# Side-chain changes in a nanobody against a Methylococcaceae phosphatase-domain protein

The target was a Methylococcaceae protein containing a tyrosine-specific protein phosphatase domain; the sequence may cover only one domain.

Target: MTYQQKDKLFISSLPSLIELERLNKIRGVNSLVNVAGVDIKEIYTESQLLGFTILQYDFADVFTHGNSITDFSKEEKIYVNLYETVSEIEHRIAFANAVKGLKQLLENGQPTLIFCHRGLSRSPLVAASALNFIHDESLTQTIERIHSIQPSAQFTDVGISALLWCRNQLG

Starting nanobody: QVQLQESGGGLVQPGGSLRLSCAASGFLSDYLFLRWYRQAPGEEREFVAFIVPKIDYTNYADSVKGRFTISRDNGKNTLYLQMNSLKPEDTAVYFCVATDTKNSDSWGQGTQVTVSS

Co-folded model of the target and the binder:
């Protein structure tokens, strides 16, 4: 039986040193997934990063365009083509790799922080995509799960399209 | 590098209509997103509508759905916002925005829309 612990995933903006140390020492975070598009070594020293497993992925933040989606039960076919239309292949590959990387950390029981600049679009979307795979649940259930972790997470037309695209590609 | 110029704003009574235009110095079809935003005094800029020109996918803020229509004319290289059934809360400066393939935004200067009885 594979056991998944409920507080193994954390989502934020770029963490301060105090926040990172607190997450490590109090919450046991030992894995970082950086999807902010800035090399983590430009933010932190090597000594500050000691003891962390670090994954980094760089893809354009096209997920902030349009209004936030409140009804996920309609128009899923339209959403599938939207992300492919507005993104380059190398960015789609990087996004899919971020989802796979996070999924593997979580399935291995690694307490993980995923972050981007604001913690509102890229990092919640990668987390949602990974958790949707892990739990094999509805979009509504996944979004509720993410909002329990990061209440301010914003899921737009393009973001939902990317999640659905990723499900189709990695399947 | 693209220059965007809005026009068509003005004073209108509640229930009236306006059509905003946004003329571009570059080809609108080359952009990932074309959008309208608005900003009322003392407030942050608010999303209104967008179009993805390659596939004509559109969406709108809930506050304007059914009343506003975003469109474009490739021949005239112009983005439009048709605003019907205008309300006092639609009063704002309206901006057009173009997002290029590098995910970089170019903003127009804005045009004032005032809805007042």
């Amino acid at each position: 039986m594979t056991y998944q612990q409920k507080d193994k995933l954390f989502i934020s903006s770029l963490p301060s040193l105090i926040e990172l140390e607190r997450l490590n020492k109090i919450r046991g975070v030992n894995s970082l997934v950086n999807v902010a598009g800035v090399d983590i070594k430009e933010i932190y020293t090597e000594s500050q990063l000691l003891g962390f497993t670090i994954l980094q992925y760089d893809f354009a933040d096209v997920f902030t365009h349009g209004n936030s989606i409140t009804d996920f039960s309609k128009e899923e076919k339209i959403y599938v083509n939207l992300y492919e239309t507005v993104s380059e292949i190398e960015h789609r590959i990087a996004f899919a790799n971020a989802v796979k990387g996070l999924k593997q950390l979580l399935e291995n029981g690694q307490p993980t922080l995923i972050f981007c600049h604001r913690g509102l679009s890229r990092s919640p979307l990668v987390a949602a995509s990974a958790l949707n795979f892990i739990h094999d649940e509805s979009l509504t259930q996944t979004i509720e799960r993410i909002h329990s972790i990061q209440p301010s997470a914003q899921f737009t037309d393009v973001g939902i399209s990317a999640l659905l695209w990723c499900r189709n590609q990695l399947g | 590098q693209v220059q965007l110029q809005e026009s068509g704003g003005g004073l209108v009574q509640p229930g009236g209509s306006l059509r905003l235009s946004c003329a571009a110095s570059g080809f609108l079809s080359d952009y990932l997103f074309l959008r309208w935003y608005r900003q009322a005094p003392g407030e942050e800029r608010e999303f209104v509508a967008f179009i993805v020109p390659k596939i004509d996918y559109t969406n709108y803020a809930d506050s304007v759905k059914g009343r506003f229509t975003i469109s474009r004319d490739n021949g005239k290289n112009t983005l439009y916002l048709q605003m019907n059934s205008l309300k006092p809360e639609d009063t704002a400066v309206y901006f057009c925005v173009a997002t290029d393939t590098k995910n970089s935004d170019s903003w127009g200067q804005g045009t004032q829309v005032t809805v007042s009885s």

Residues are numbered sequentially along each chain, without an antibody numbering scheme. All structures and binding outcomes here are computed predictions, with no affinity measurements behind them.

The site included the target's helical residues V62, H65, L82, T85, V86, D157 and V158, and loop residues such as D61, G66, N67 and E88. In the starting model, the binder's CDR1 lay against H65, V86 and V158, its CDR2 reached L82, T85 and D157, and its CDR3 met D61 and H65. Each trial changed the best design so far, called the parent.

## Trial 1: L32T/R35K/N103L

Compared with the starting design, the binder carrying L32T/R35K/N103L showed a gain in predicted affinity. In CDR1, T32 still rested on the target's V86, and K35 preserved arginine's hydrogen bond to H65. In CDR3, N103 had hydrogen-bonded to H65 and the D61 backbone, whereas leucine packed against V62 and H65. The binder's F33 also reached V62, while its F47 left G66. Better nonpolar coverage of V62 may have helped, but no single change could be credited. This variant became the parent.

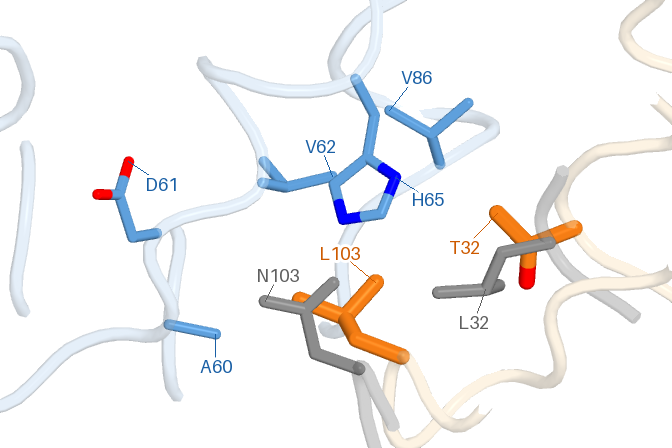
N103L and L32T near the target's D61, V62, H65 and V86, with old side chains gray, new ones orange and target residues blue. Only one of the repeated predictions is pictured each time, with dashes for its possible hydrogen bonds; some don't hold up in repeat predictions, and the text doesn't count them.

## Trial 2: T32I/Y57P/L103R

T32I/Y57P/L103R appeared to hurt predicted binding severely. No reliable pose emerged, so only the parent's contacts offered clues. Proline removed the CDR2 tyrosine that touched the target's L82 and hydrogen-bonded to D157, while arginine introduced charge where leucine had covered V62. Either could have been costly, and the parent was kept.

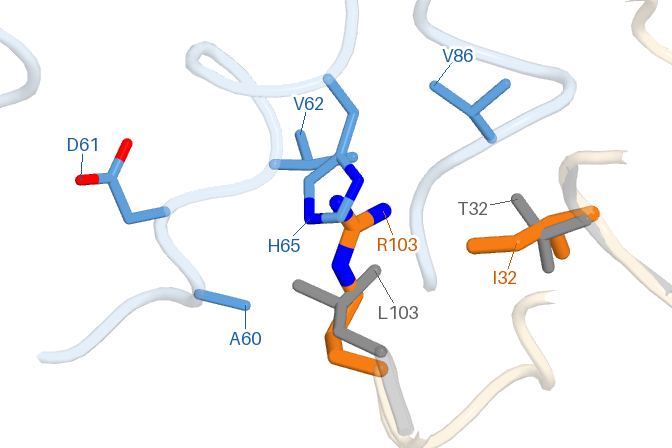
L103R and T32I laid onto the parent's pose, near the target's V62, H65 and V86.

## Trial 3: T101K

Binding was evaluated for T101K, which helped in the prediction. This CDR3 position only grazed the target's E88, before and after, so the contacts did not explain the gain. Longer-range attraction between lysine and glutamate was one possibility. K101 was carried forward.

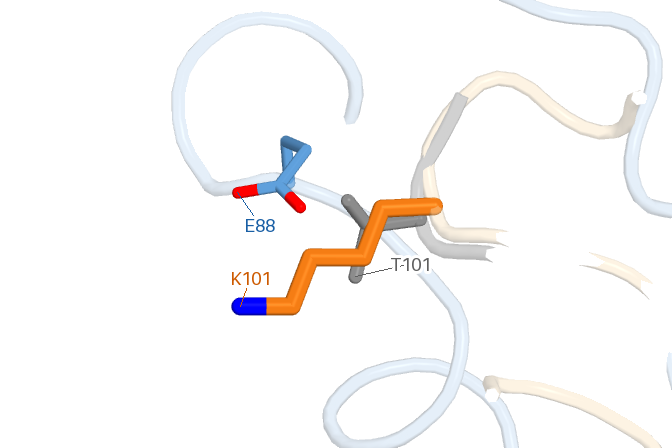
T101K beside the target's E88.

## Trial 4: T99S

Here T99S lowered predicted binding. Both threonine and serine made only marginal contact from CDR3 to the target's H65, leaving no obvious lost interaction. Threonine's extra methyl group may have filled space or steadied the loop. The change was dropped.

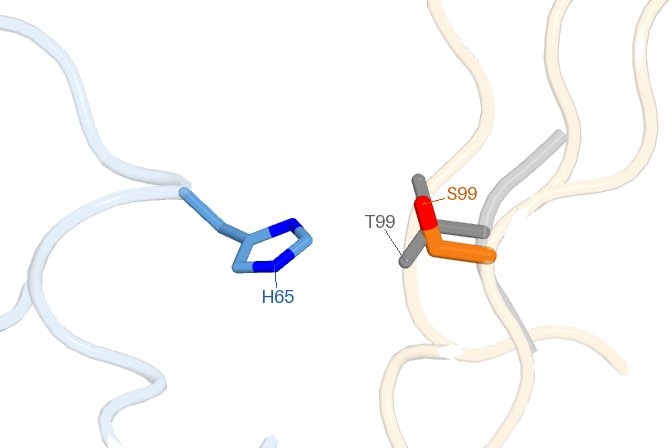
T99S beside the target's H65.

## Trial 5: F33Y

With F33Y engineered into CDR1, the binder was predicted to be a far looser partner. Phenylalanine had nestled among the target's V62, H65, V86 and V158. Tyrosine kept H65 and V86 but lost V62 and V158, although the binder's Y57 gained contact with the target's Y79. The added hydroxyl probably suited this valine-rich hollow poorly, since burying a polar group costs its bonds to water. F33 stayed.

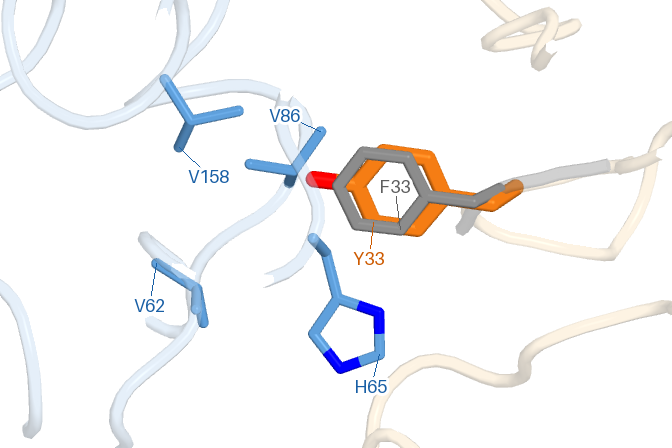
F33Y among the target's V62, H65, V86 and V158.

## Trial 6: F33Y/K54R/Y57F

Relative to the parent, F33Y/K54R/Y57F showed a large loss of predicted affinity and could not be placed with confidence. In CDR2, arginine replaced a lysine resting on the target's T85, and phenylalanine lacked the hydroxyl of the tyrosine bonded to D157. Because F33Y had been damaging alone, the trial revealed little about either CDR2 change. The parent stood.

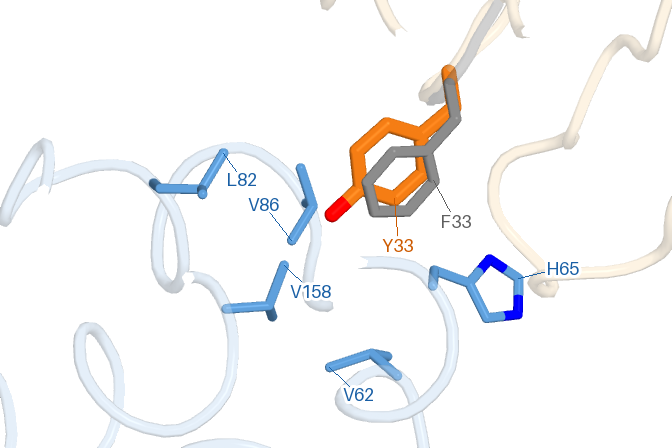
F33Y with the target's V62, H65, L82, V86 and V158.

## Trial 7: T99V

T99V seemed to help binding in the model. Valine resembles threonine in shape but has a methyl in place of the hydroxyl, and it turned a glancing touch on the target's H65 into real packing. The binder's K35 gained a hydrogen bond to the H65 backbone, and its N59 gained one to the target's N67. The progression from serine through threonine to valine suggested a preference for nonpolar bulk here. This variant became the parent.

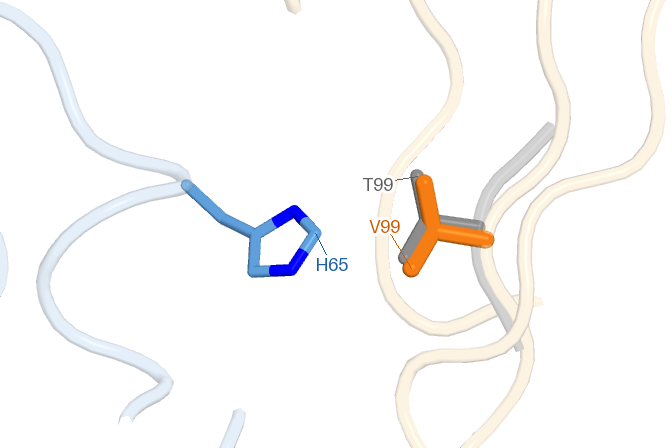
T99V beside the target's H65.

## Trial 8: V52P/L103R/D105G

Binding was evaluated for V52P/L103R/D105G, which did great harm in the prediction and left the pose uncertain. In the parent, V52 of CDR2 touched the target's V86, L103 covered V62 and H65, and D105 of CDR3 brushed H65. Proline restricts a backbone and glycine loosens it, so altered loops may have compounded the new charge at 103. None was retained.

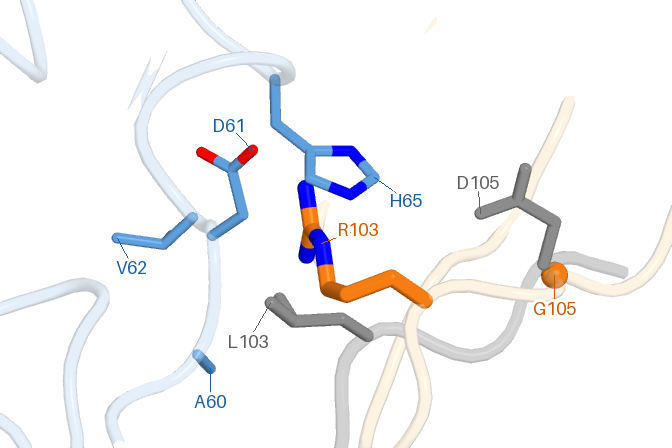
L103R and D105G laid onto the parent's pose, near the target's D61, V62 and H65.

## Trial 9: L103D

Here L103D sharply lowered predicted binding. Aspartate hydrogen-bonded to the target's H65 but gave up leucine's packing on H65 and V62. The binder's F33 also lost V62, F50 lost D157, and K35 lost its bond to the H65 backbone. New packing of K35 on H65 and F47 on G66 evidently did not compensate. A nonpolar cover for V62 seemed worth more than the hydrogen bond, and the target's nearby D61 may have repelled the carboxylate. L103 stayed.

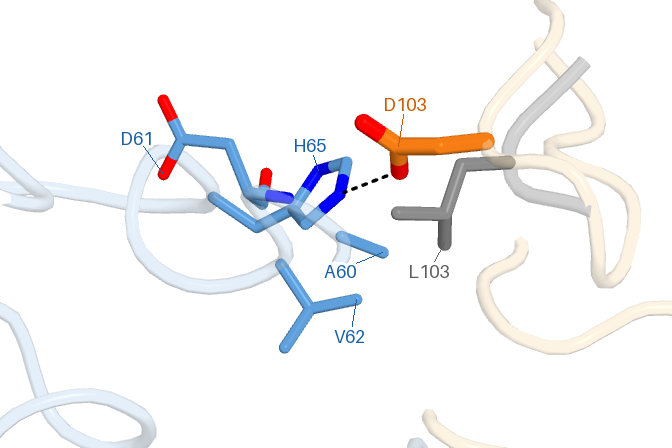
L103D near the target's A60, D61, V62 and H65.

## Trial 10: N59L

Once N59L was introduced into CDR2, the target was predicted to find the binder a much looser partner. Asparagine had hydrogen-bonded to the target's N67 and D157. Leucine touched both but could bond to neither, and the binder's Y57 lost its packing on D157. Similar size was apparently insufficient where the partners were polar. The change was discarded.

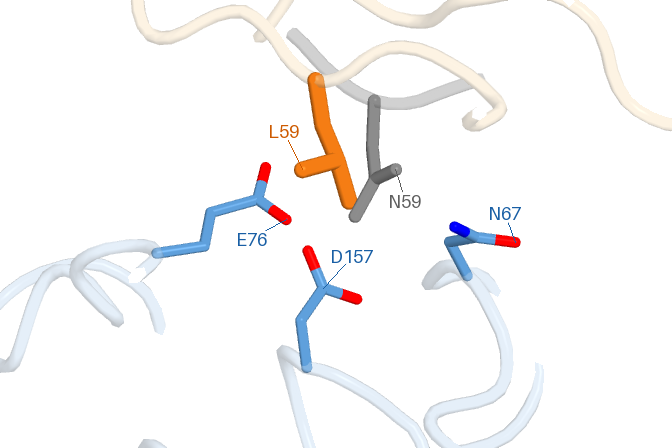
N59L near the target's N67, E76 and D157.

## Trial 11: F33L

Against the parent, the binder carrying F33L showed a steep fall in predicted affinity. Leucine touched only the target's H65, abandoning V62, V86 and V158. The binder's K35 lost its bond to the H65 backbone and N59 lost N67, although V52 gained T85. Together with F33Y, this suggested that the hollow needed a side chain both large and nonpolar. F33 was kept.

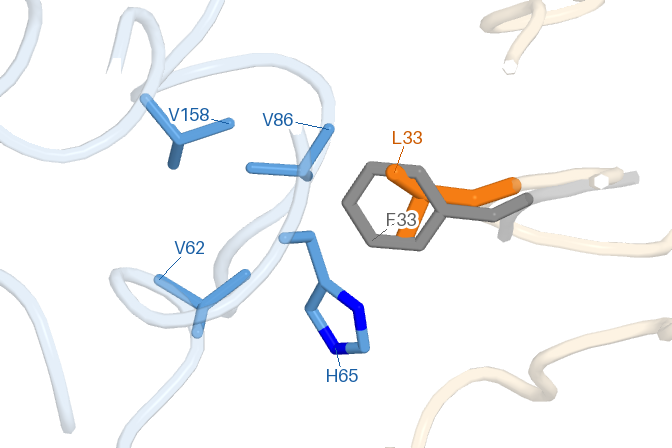
F33L among the target's V62, H65, V86 and V158.

## Trial 12: F33Y/N59K/K101Q

F33Y/N59K/K101Q appeared very harmful to modelled binding and gave no dependable structure. It repeated the unfavorable tyrosine, replaced the asparagine bridging the target's N67 and D157, and removed the positive charge near E88. These effects could not be separated, and the parent remained.

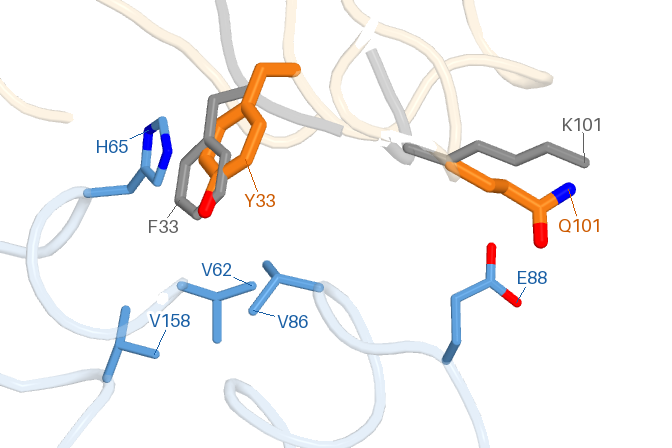
F33Y and K101Q with the target's V62, H65, V86, E88 and V158.

## Trial 13: Y57W

Binding was evaluated for Y57W, which hurt greatly in the prediction. Tryptophan kept the target's L82 and reached I78 and Y79, but lost tyrosine's packing and hydrogen bond with D157. The binder's N59 also lost its bond to N67. The broader ring apparently could not make up for these polar links, so Y57 stayed.

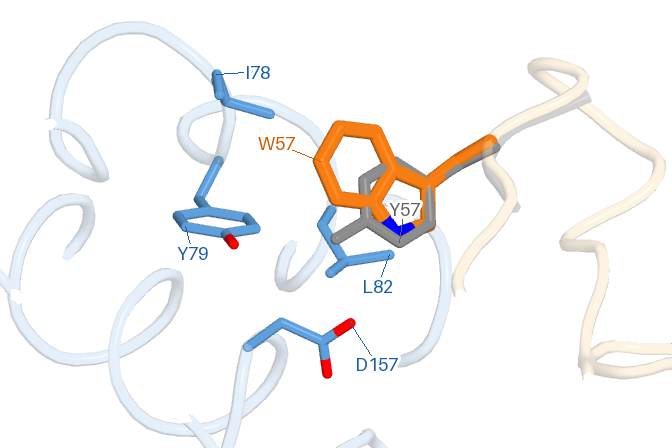
Y57W near the target's I78, Y79, L82 and D157.

## Trial 14: F33L/F50G/L103R

Here F33L/F50G/L103R drastically lowered predicted binding, leaving no trustworthy pose. Besides shrinking F33 and charging position 103, it deleted the CDR2 ring that lay against the target's G66 and D157. Much of the nonpolar interface was presumably lost, though the share due to each change was unknown. The variant was set aside.

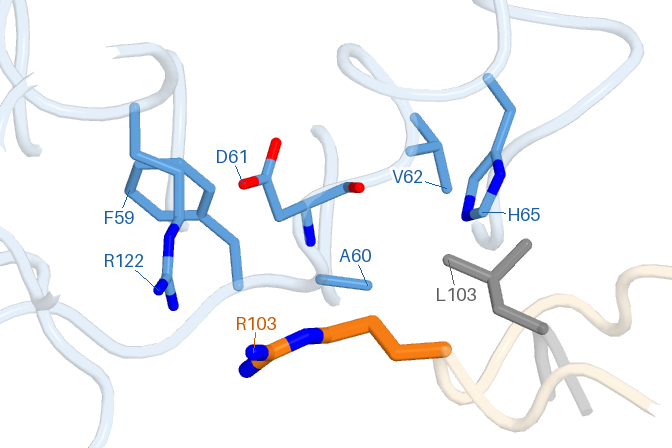
L103R near the target's D61, V62, H65 and R122.

## Trial 15: K101R

With K101R built in, the binder was predicted to be an essentially unchanged partner. Arginine formed a salt bridge with the target's E88, which lysine had only skimmed. Positive charge in the vicinity may have been enough, since salt bridges open to water often add little. K101 was retained.

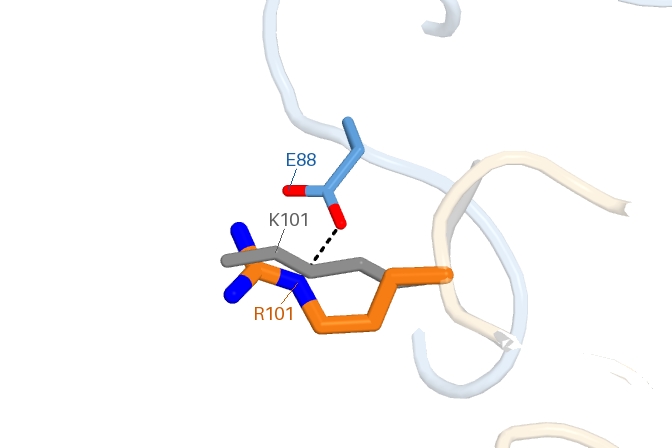
K101R beside the target's E88.

## Trial 16: T32L/K35R/S104R

In comparison with the parent, T32L/K35R/S104R showed a loss of predicted affinity. L32 still touched the target's V86. R35 kept the bond to the H65 backbone, but lysine's other hydrogen bond to H65 gave way to packing. Position 104 in CDR3 made no lasting target contact as either residue. The lost bond may have mattered, but it was not tested in isolation. The parent was kept.

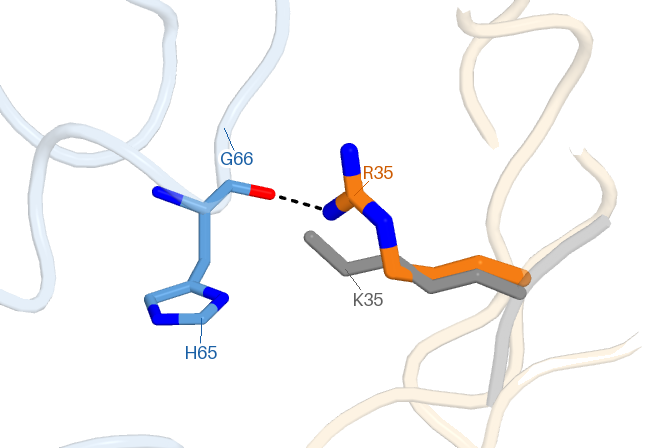
K35R beside the target's H65 and G66.

## The resulting design

The best design came from trial 7 and carried L32T/R35K/T99V/T101K/N103L. Its predicted binding was far better than that of the start, and its interface was modelled with confidence.

Final nanobody: QVQLQESGGGLVQPGGSLRLSCAASGFLSDYTFLKWYRQAPGEEREFVAFIVPKIDYTNYADSVKGRFTISRDNGKNTLYLQMNSLKPEDTAVYFCVAVDKKLSDSWGQGTQVTVSS

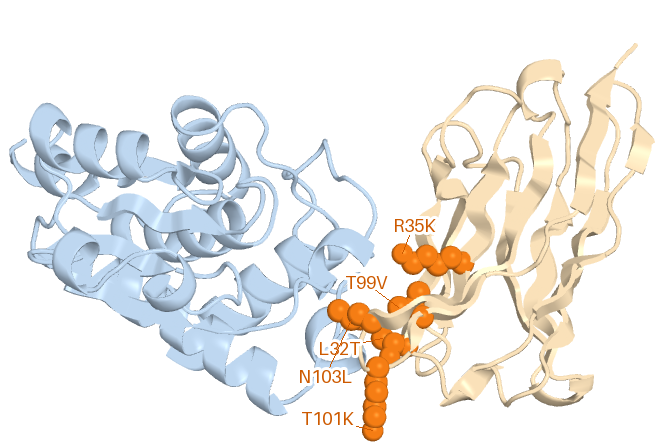
The final complex, with the target pale blue, the binder pale orange and side chains that differ from the start as orange spheres.

## What the target wants

The predictions favored nonpolar packing around the target's H65 and neighboring valines. The binder's F33 filled the hollow lined by V62, V86 and V158, L103 covered V62 and H65, and V99 pressed on H65. K35 added hydrogen bonds to H65, although its advantage over arginine was never isolated.

At the target's D157 and N67, the predictions favored hydrogen-bonding side chains: tyrosine at binder position 57 and asparagine at 59. Near E88, lysine and arginine served about equally well at 101.

The changes to avoid, by these predictions, were a hydroxyl or a smaller side chain at 33, serine at 99, aspartate at 103, and the exchange of hydrogen bonds for nonpolar contact at 57 or 59. Arginine at 103 was also suspect, but it appeared only alongside other changes.